Substitutions in a minibinder against Acidithiobacillus single-stranded DNA-binding protein

The target is the single-stranded DNA-binding protein of Acidithiobacillus.

Target sequence: MFSKNNAEVIGFLGNDPEVRYSPSGNGVANLRVATSERRKNKDGDYEDHTEWHAVVVLGKQVEHVAKLRKGAYILVEGRLQTRKWQDKEGADRYTTEIVANRVGFLEKKSATDADNEPASEEEGF

Starting binder sequence: GFIERQIENFSEQDLQRDIMQKLEMAKEDGMNEKDLKELKELLLEMYFDRELDFLKKNSNKSEKELKKLFFEISSEAADKALEKVLSQ

Predicted structure:
């Protein structure tokens, strides 16, 4: 019997990561990631629709994730996990999060320097 | 009292299962026993931080007292989750 649980989002960090480390360098990080798409409304106009994803990053890769800041563009690949909890009024609530296998940093920042590839460069010395 | 009972219910019904699932995923991805033990402790800290606002709104205890209480009650559930993962 086959089943698969894989989630992938490419989007934008809404906050700096919340990070904790163990002495041996493993960690846990909590991220909030926004994805947006354009949707046509009833009037035929396009509007942005934003979805927020809770992401948990585990292990040694947390060290790399911890360097990210609000606004970073990232790829997250992982598994969906839903937990049940009760709020202070006693109502059942459900939180679905992506538990990450991998986080990739996608924001173009100068590697631009690479696009222009002046050898610091070509301008010199 | 009330806050202790809420922590107990959370620990037995939700925390243990949630920690176990995350530790299982980490083990499947190759994390060894030593690192899983450390990750268990980090997950407890994460869950305490997630619940802190609720705990403060529903208790007169200080944050330090709430942390001590949360860990006293929840460590047993976290240890059981780890034991189950290691026995697999």

All structures, and the effects of every substitution, are computed predictions rather than measurements.

1. L42M changes a leucine in the binder's second helix that rests against target R20, Y21, S22, G27 and V28. The variant is predicted to be far less able to bind, so the starting design remains the parent, the best design so far and the basis of the next step. Methionine reaches the same residues plus target N26, and binder D29 gains a salt bridge to target R79. These contacts do not explain the drop, though a more flexible side chain may cost more to hold in place.

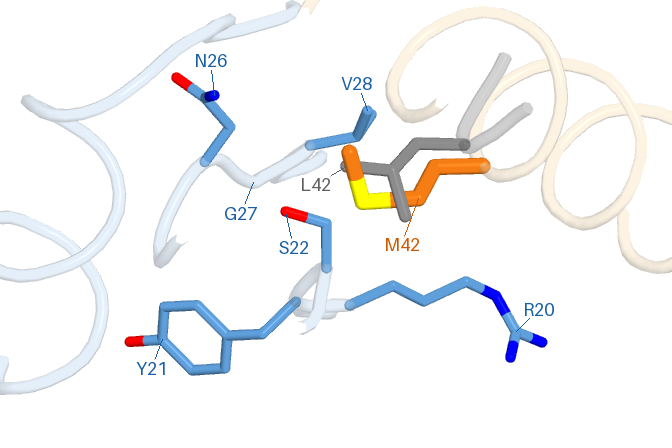
L42M beside target R20, Y21, S22 and V28, with the old side chain gray, the new one orange and target residues blue. The close-ups each come from a single predicted structure, whose polar contacts are dashed; the text follows the consensus of the predictions, so the two can differ.

2. D29H replaces a first-helix aspartate that only grazes target N101. Judged against the parent, the modelled hold is neither firmer nor looser, and the substitution is not kept. Histidine lies against N101 and hydrogen bonds to it, while binder D14 gains a salt bridge to target K84. Binder D18 and Q21 lose their hydrogen bonds to target Q81, so gains and losses may cancel.

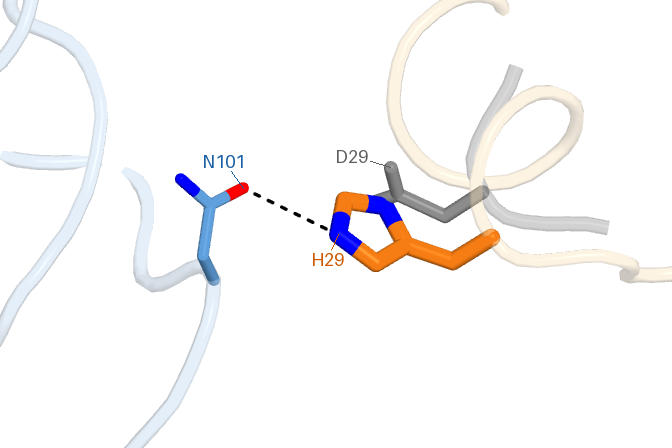
D29H beside target N101.

3. L43Q and D49T alter the second helix, where L43 brushes target V28 and L58, and D49 forms a salt bridge with target R20. The variant behaves in prediction as a compromised binder and is set aside. Q43 has no stable partner, and T49 keeps only a hydrogen bond to R20. Either the lost charge pair or the lost hydrophobic side chain could be responsible.

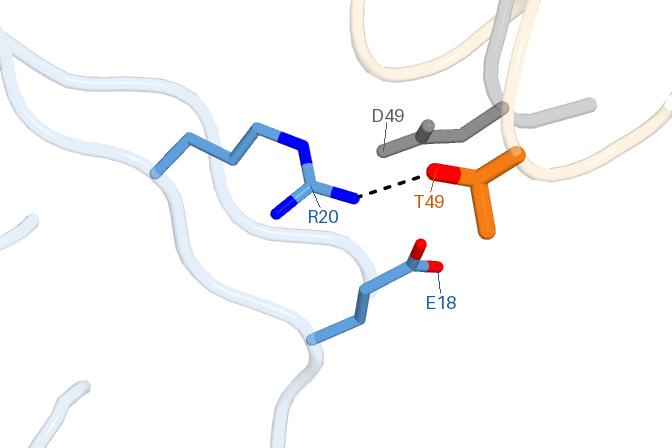
D49T with target E18 and R20.

4. E38R and M46H replace two second-helix residues: E38 hydrogen bonds to target S22 and S24, and M46 lies against target V28 and N30. The pair is expected to leave the binder far less able to bind, and the parent stays. The variant cannot be placed reliably on the target, so its contacts are unknown. Arginine cannot accept hydrogen bonds as glutamate does, and histidine is more polar than methionine, so either may contribute.

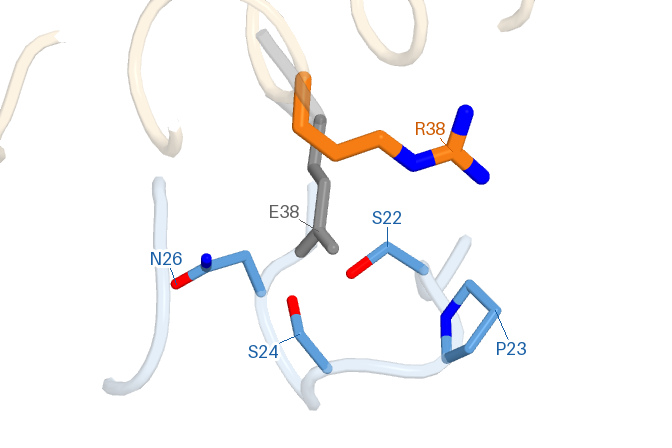
E38R with target S22, P23, S24 and N26.

5. D35Y and M46W put aromatic rings in the second helix, where D35 hydrogen bonds to target N26 and M46 meets target V28 and N30. The predicted hold is looser than the parent's, and neither is kept. Y35 touches target S24, N26 and K60, with a backbone hydrogen bond to N26. W46 retains only V28, and binder R50 loses its salt bridge to target E97. Added bulk may disturb this region, but the two effects cannot be separated.

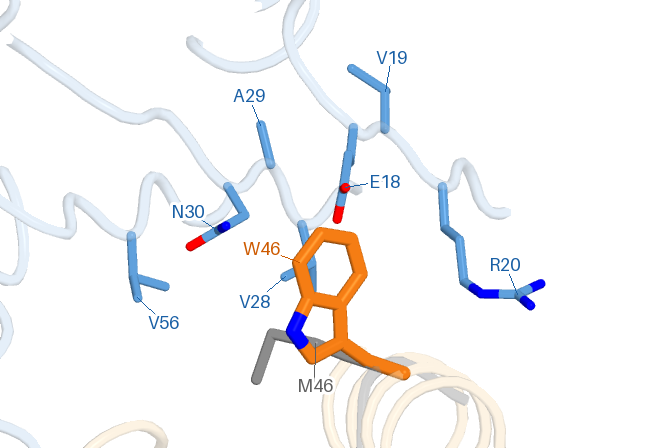
M46W with target R20, V28, N30 and their neighbours.

6. E38V alone removes the glutamate that bonds to target S22 and S24. The variant is modelled as a severely compromised binder and is dropped. No trustworthy arrangement of the complex emerges. Together with step 4, this suggests that the two serines need a hydrogen-bond acceptor, which neither the valine nor the arginine side chain supplies.

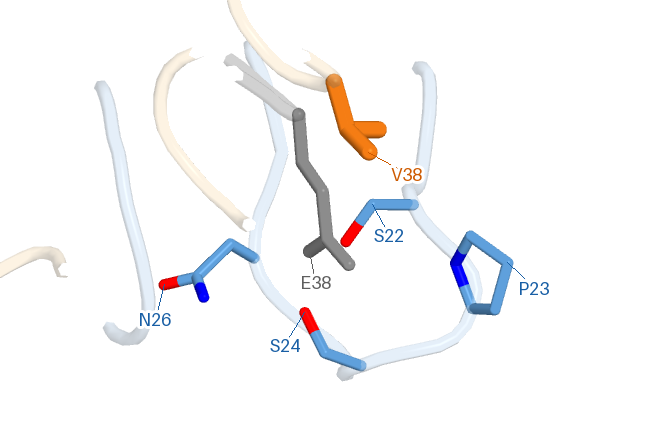
E38V with target S22, P23, S24 and N26.

7. D18L and K22L make the first helix more hydrophobic. D18 hydrogen bonds to target Q81, touches R83 and sits near the like-charged E97, while binder K22 contacts target V56 and pairs with E97. The variant is predicted to be less able to bind and is not kept. L18 rests on target Q81 and L22 on target L58 and V99, but the lysine's salt bridge is gone, as is that between binder E28 and target R79. The new packing may not repay the lost polar contacts.

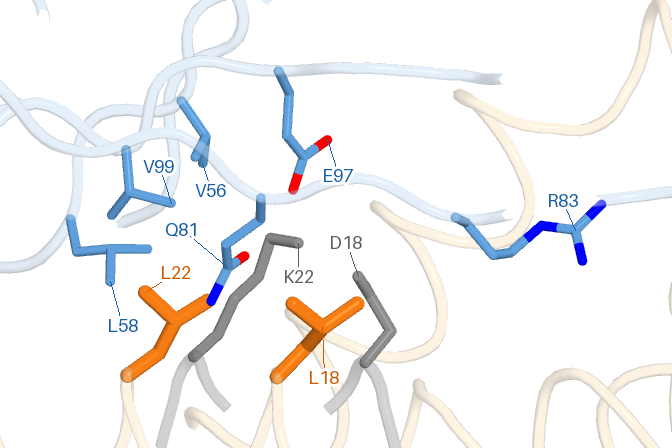
K22L and D18L with target V56, L58, Q81, R83, E97 and V99.

8. E28D shortens a first-helix glutamate paired with target R79, and L42Y enlarges the leucine on the patch around target Y21 and V28. Against the parent, the computed hold is looser, so both are discarded. D28 has no lasting contact, presumably because it falls short of R79. Y42 keeps the leucine's partners and bonds to the backbone of target S22, while the contacts of binder D35 and E38 shift. Either substitution could account for the loss.

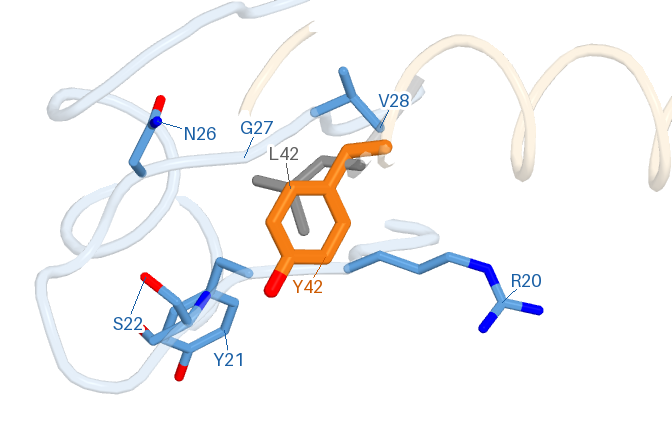
L42Y with target R20, Y21, S22 and V28.

9. K22M and L42I replace the lysine that meets target V56 and E97 and the leucine on the patch around target Y21 and V28. The variant behaves in prediction as an improved binder and becomes the parent. M22 lies against target V56, L58 and Q81, and I42 keeps all the leucine's partners except target G27. Further along, binder F54 gains target Q86 and G90, and binder N58 bonds to the backbone of target K88, although binder D18 and Q21 lose their hydrogen bonds to Q81. Methionine plausibly suits the hydrophobic V56 and L58, and compact isoleucine may suit its patch, but neither can be credited alone.

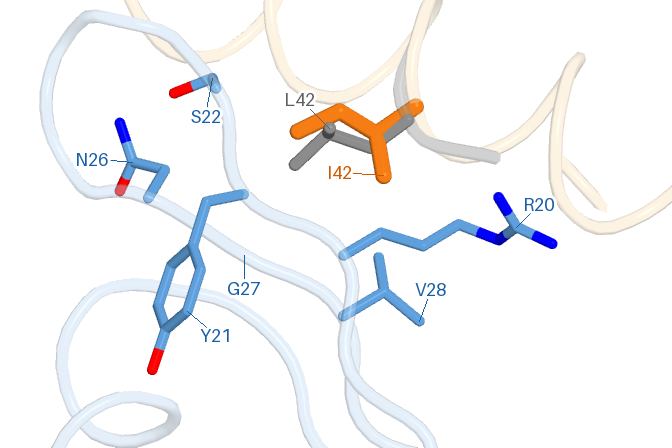
L42I with target R20, Y21, S22 and V28.

10. Q21F replaces a first-helix glutamine that now touches target Q81 without a hydrogen bond. It is expected to leave the binder better able to bind, and it is carried forward. The ring spans target R79, Q81 and V99. Binder M25 also reaches target N101, and binder D35 gains a backbone hydrogen bond to target N26 and a salt bridge to K60. The likely benefit is a broad, flat side chain covering valine and the nonpolar stems of arginine and glutamine.

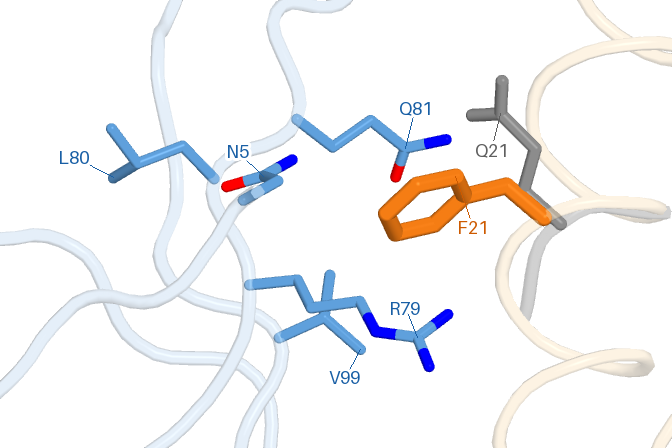
Q21F with target R79, Q81 and V99.

11. E45P changes a second-helix glutamate that, in this parent, only skims target R20. The predicted hold is far looser, and the parent stands. Proline also skims R20, but binder D35 loses its newly gained bonds and binder R50 loses its hydrogen bond to target N30. Proline lacks the backbone hydrogen that a helix needs, so it probably distorts the helix carrying these residues.

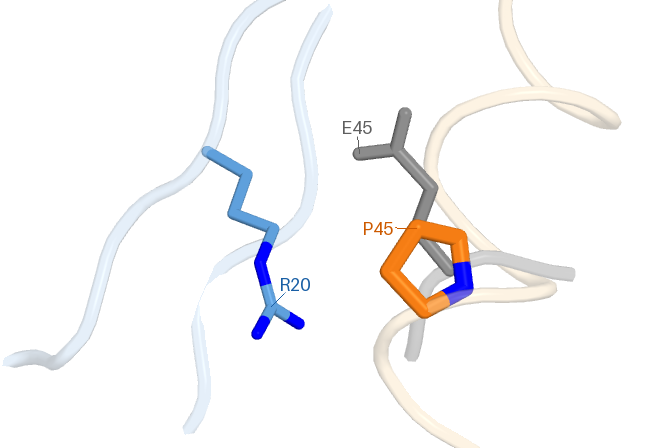
E45P beside target R20.

12. F21V puts a small, branched side chain in place of the ring covering target R79, Q81 and V99. The variant is computed to be a badly compromised binder and is dropped. Valine reaches only Q81, while binder M22 loses target V56 and binder M25 loses target N101. Hydrophobic character alone seems insufficient here without the ring's reach.

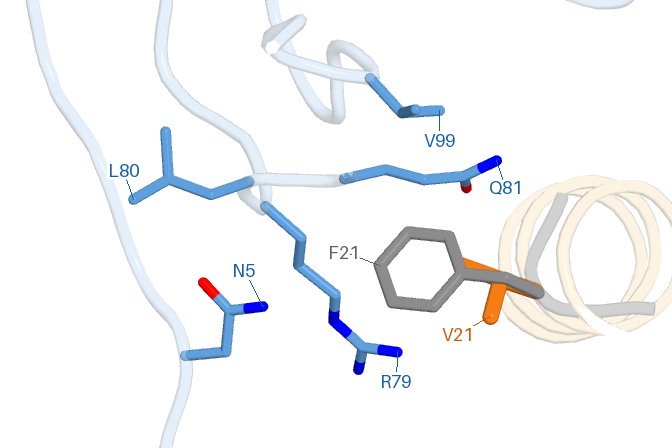
F21V with target R79, Q81 and V99.

13. E51L replaces a second-helix glutamate in faint contact with target W85 and Q86. It is predicted to leave the binder far less able to bind and is not kept. Leucine finds no steady partner, and the contacts that binder M25 and D35 gained in step 10 disappear, although binder E38 and K57 gain hydrogen bonds to the target's backbone. The local contacts do not explain so large a loss.

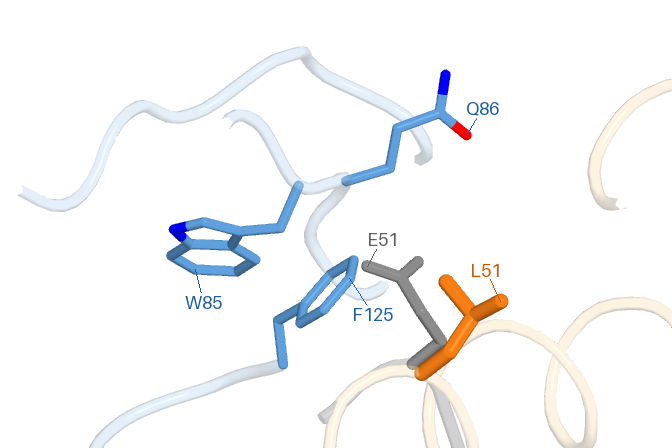
E51L with target W85, Q86 and F125.

14. D18F changes the first-helix aspartate lying against target Q81. Judged against the parent, the modelled hold is much looser, so aspartate stays. The ring rests on target R83 instead, and binder M25 and D35 again lose their step 10 contacts. A larger hydrophobic residue may fit poorly on this polar surface, which would also be consistent with D18L in step 7.

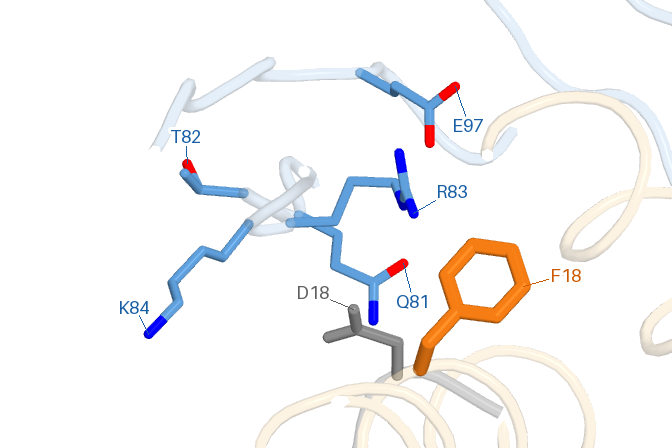
D18F with target Q81, R83, K84 and E97.

15. D29Y revisits the aspartate at the edge of target N101. The variant behaves in prediction as a greatly compromised binder and is set aside. Tyrosine settles against N101, but binder M25 loses that residue and binder F54 loses target D87 and K88. Histidine is tolerated in the earlier parent, so the larger ring may be displacing M25 from a contact that parent lacks.

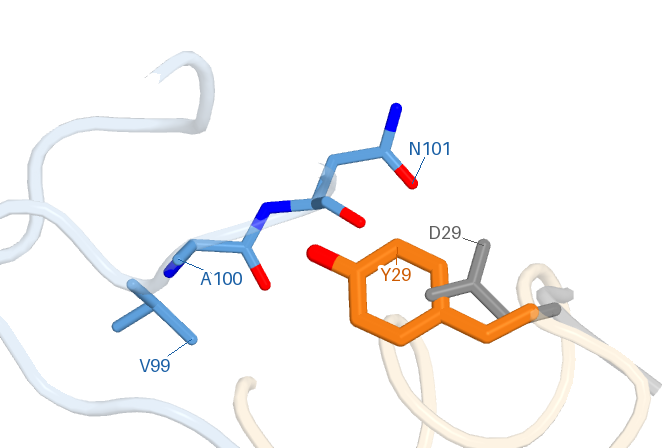
D29Y with target V99, A100 and N101.

16. F21L and E51L replace the ring on target R79, Q81 and V99 and the glutamate near target W85 and Q86. The variant is expected to be far less able to bind, and neither substitution is kept. L21 reaches only Q81, as valine does, and L51 has no stable contact. Because E51L is very damaging alone, the cost of F21L cannot be isolated.

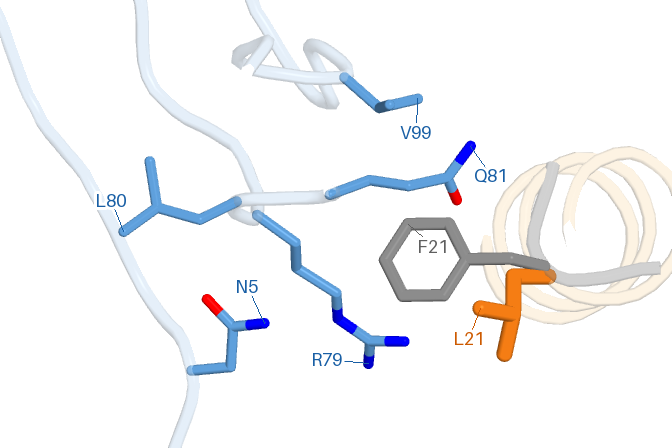
F21L with target R79, Q81 and V99.

17. M31L changes a methionine that lies in the loop between the first two helices and touches target N26. The computed hold is far looser than the parent's, so methionine stays. The variant's placement is too uncertain to read contacts from. An unbranched side chain may help this loop sit against the target, but that is conjecture.

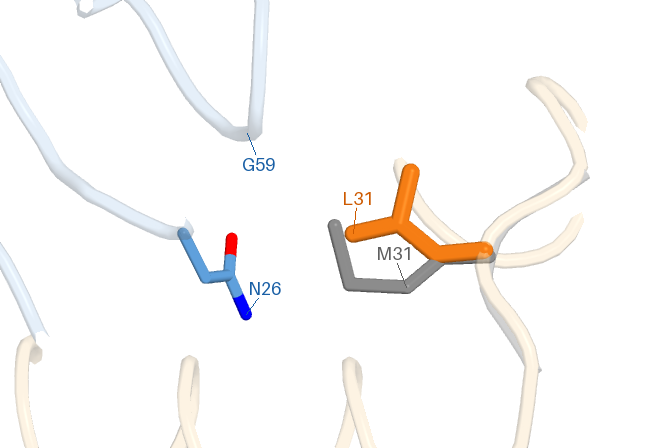
M31L, laid onto the parent's pose, with target N26 and G59.

18. F10Y adds a hydroxyl to a first-helix ring that only brushes target K84. The variant is modelled as a binder equivalent to the parent and is not carried forward. Tyrosine makes the same marginal contact, which suggests that the hydroxyl has little to gain or disturb at this edge.

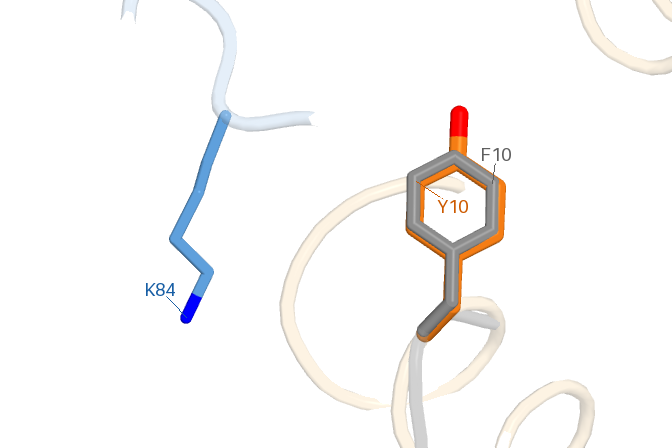
F10Y beside target K84.

19. A78V enlarges a third-helix alanine that has no lasting contact with the target. The substitution is predicted to leave the binder better able to bind, and it is kept. Valine makes no such contact either, so the interface does not explain the gain. It may improve packing within the binder and steady the two binding helices.

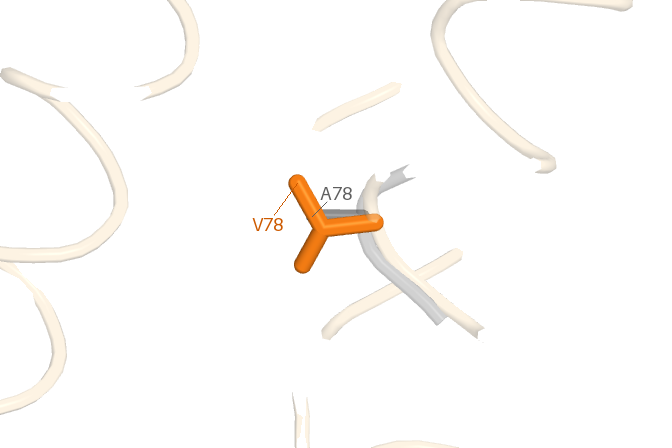
A78V, with no target residue near enough to be drawn.

The best design comes from step 19 and carries Q21F, K22M, L42I and A78V. It is predicted to bind far better than the starting design, and its interface is modelled with confidence.

Final binder sequence: GFIERQIENFSEQDLQRDIMFMLEMAKEDGMNEKDLKELKEILLEMYFDRELDFLKKNSNKSEKELKKLFFEISSEAVDKALEKVLSQ

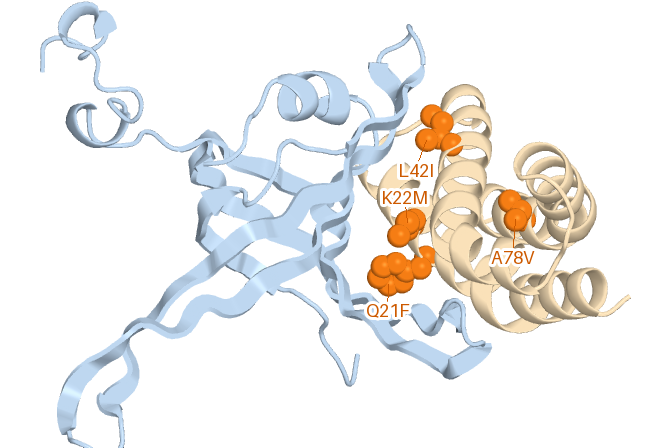
The whole final complex, with the target pale blue, the binder pale orange and side chains that differ from the start as orange spheres.

The predictions favor two helices laid across the target's strands, with hydrophobic contacts flanked by polar ones. On the first helix, they favor an aromatic ring at 21 over target R79, Q81 and V99, the clearest single gain at the interface. Beside it, the best design has methionines at 22 and 25 covering target V56, L58, V99 and N101, a small polar aspartate at 18, and a glutamate at 28 long enough to pair with target R79.

On the second helix, they favor glutamate at 38 for target S22 and S24, and a branched aliphatic residue at 42 for target R20, Y21 and V28. Binder L43 and M46 add packing on V28, while binder D35, D49 and R50 make polar contacts with target N26, R20 and E97 respectively. Binder F54, K57 and N58 engage the target's turn around K88. Methionine at 31, glutamate at 51 and valine at 78 are also favored, for reasons the contacts leave open.

The predictions disfavor valine at 21, methionine at 42, loss of the acid at 38, phenylalanine at 18, tyrosine at 29 and proline within the second helix. They also caution against treating a lightly contacting position as free to change, since substitutions at 29, 45 and 51 can each sharply weaken predicted binding.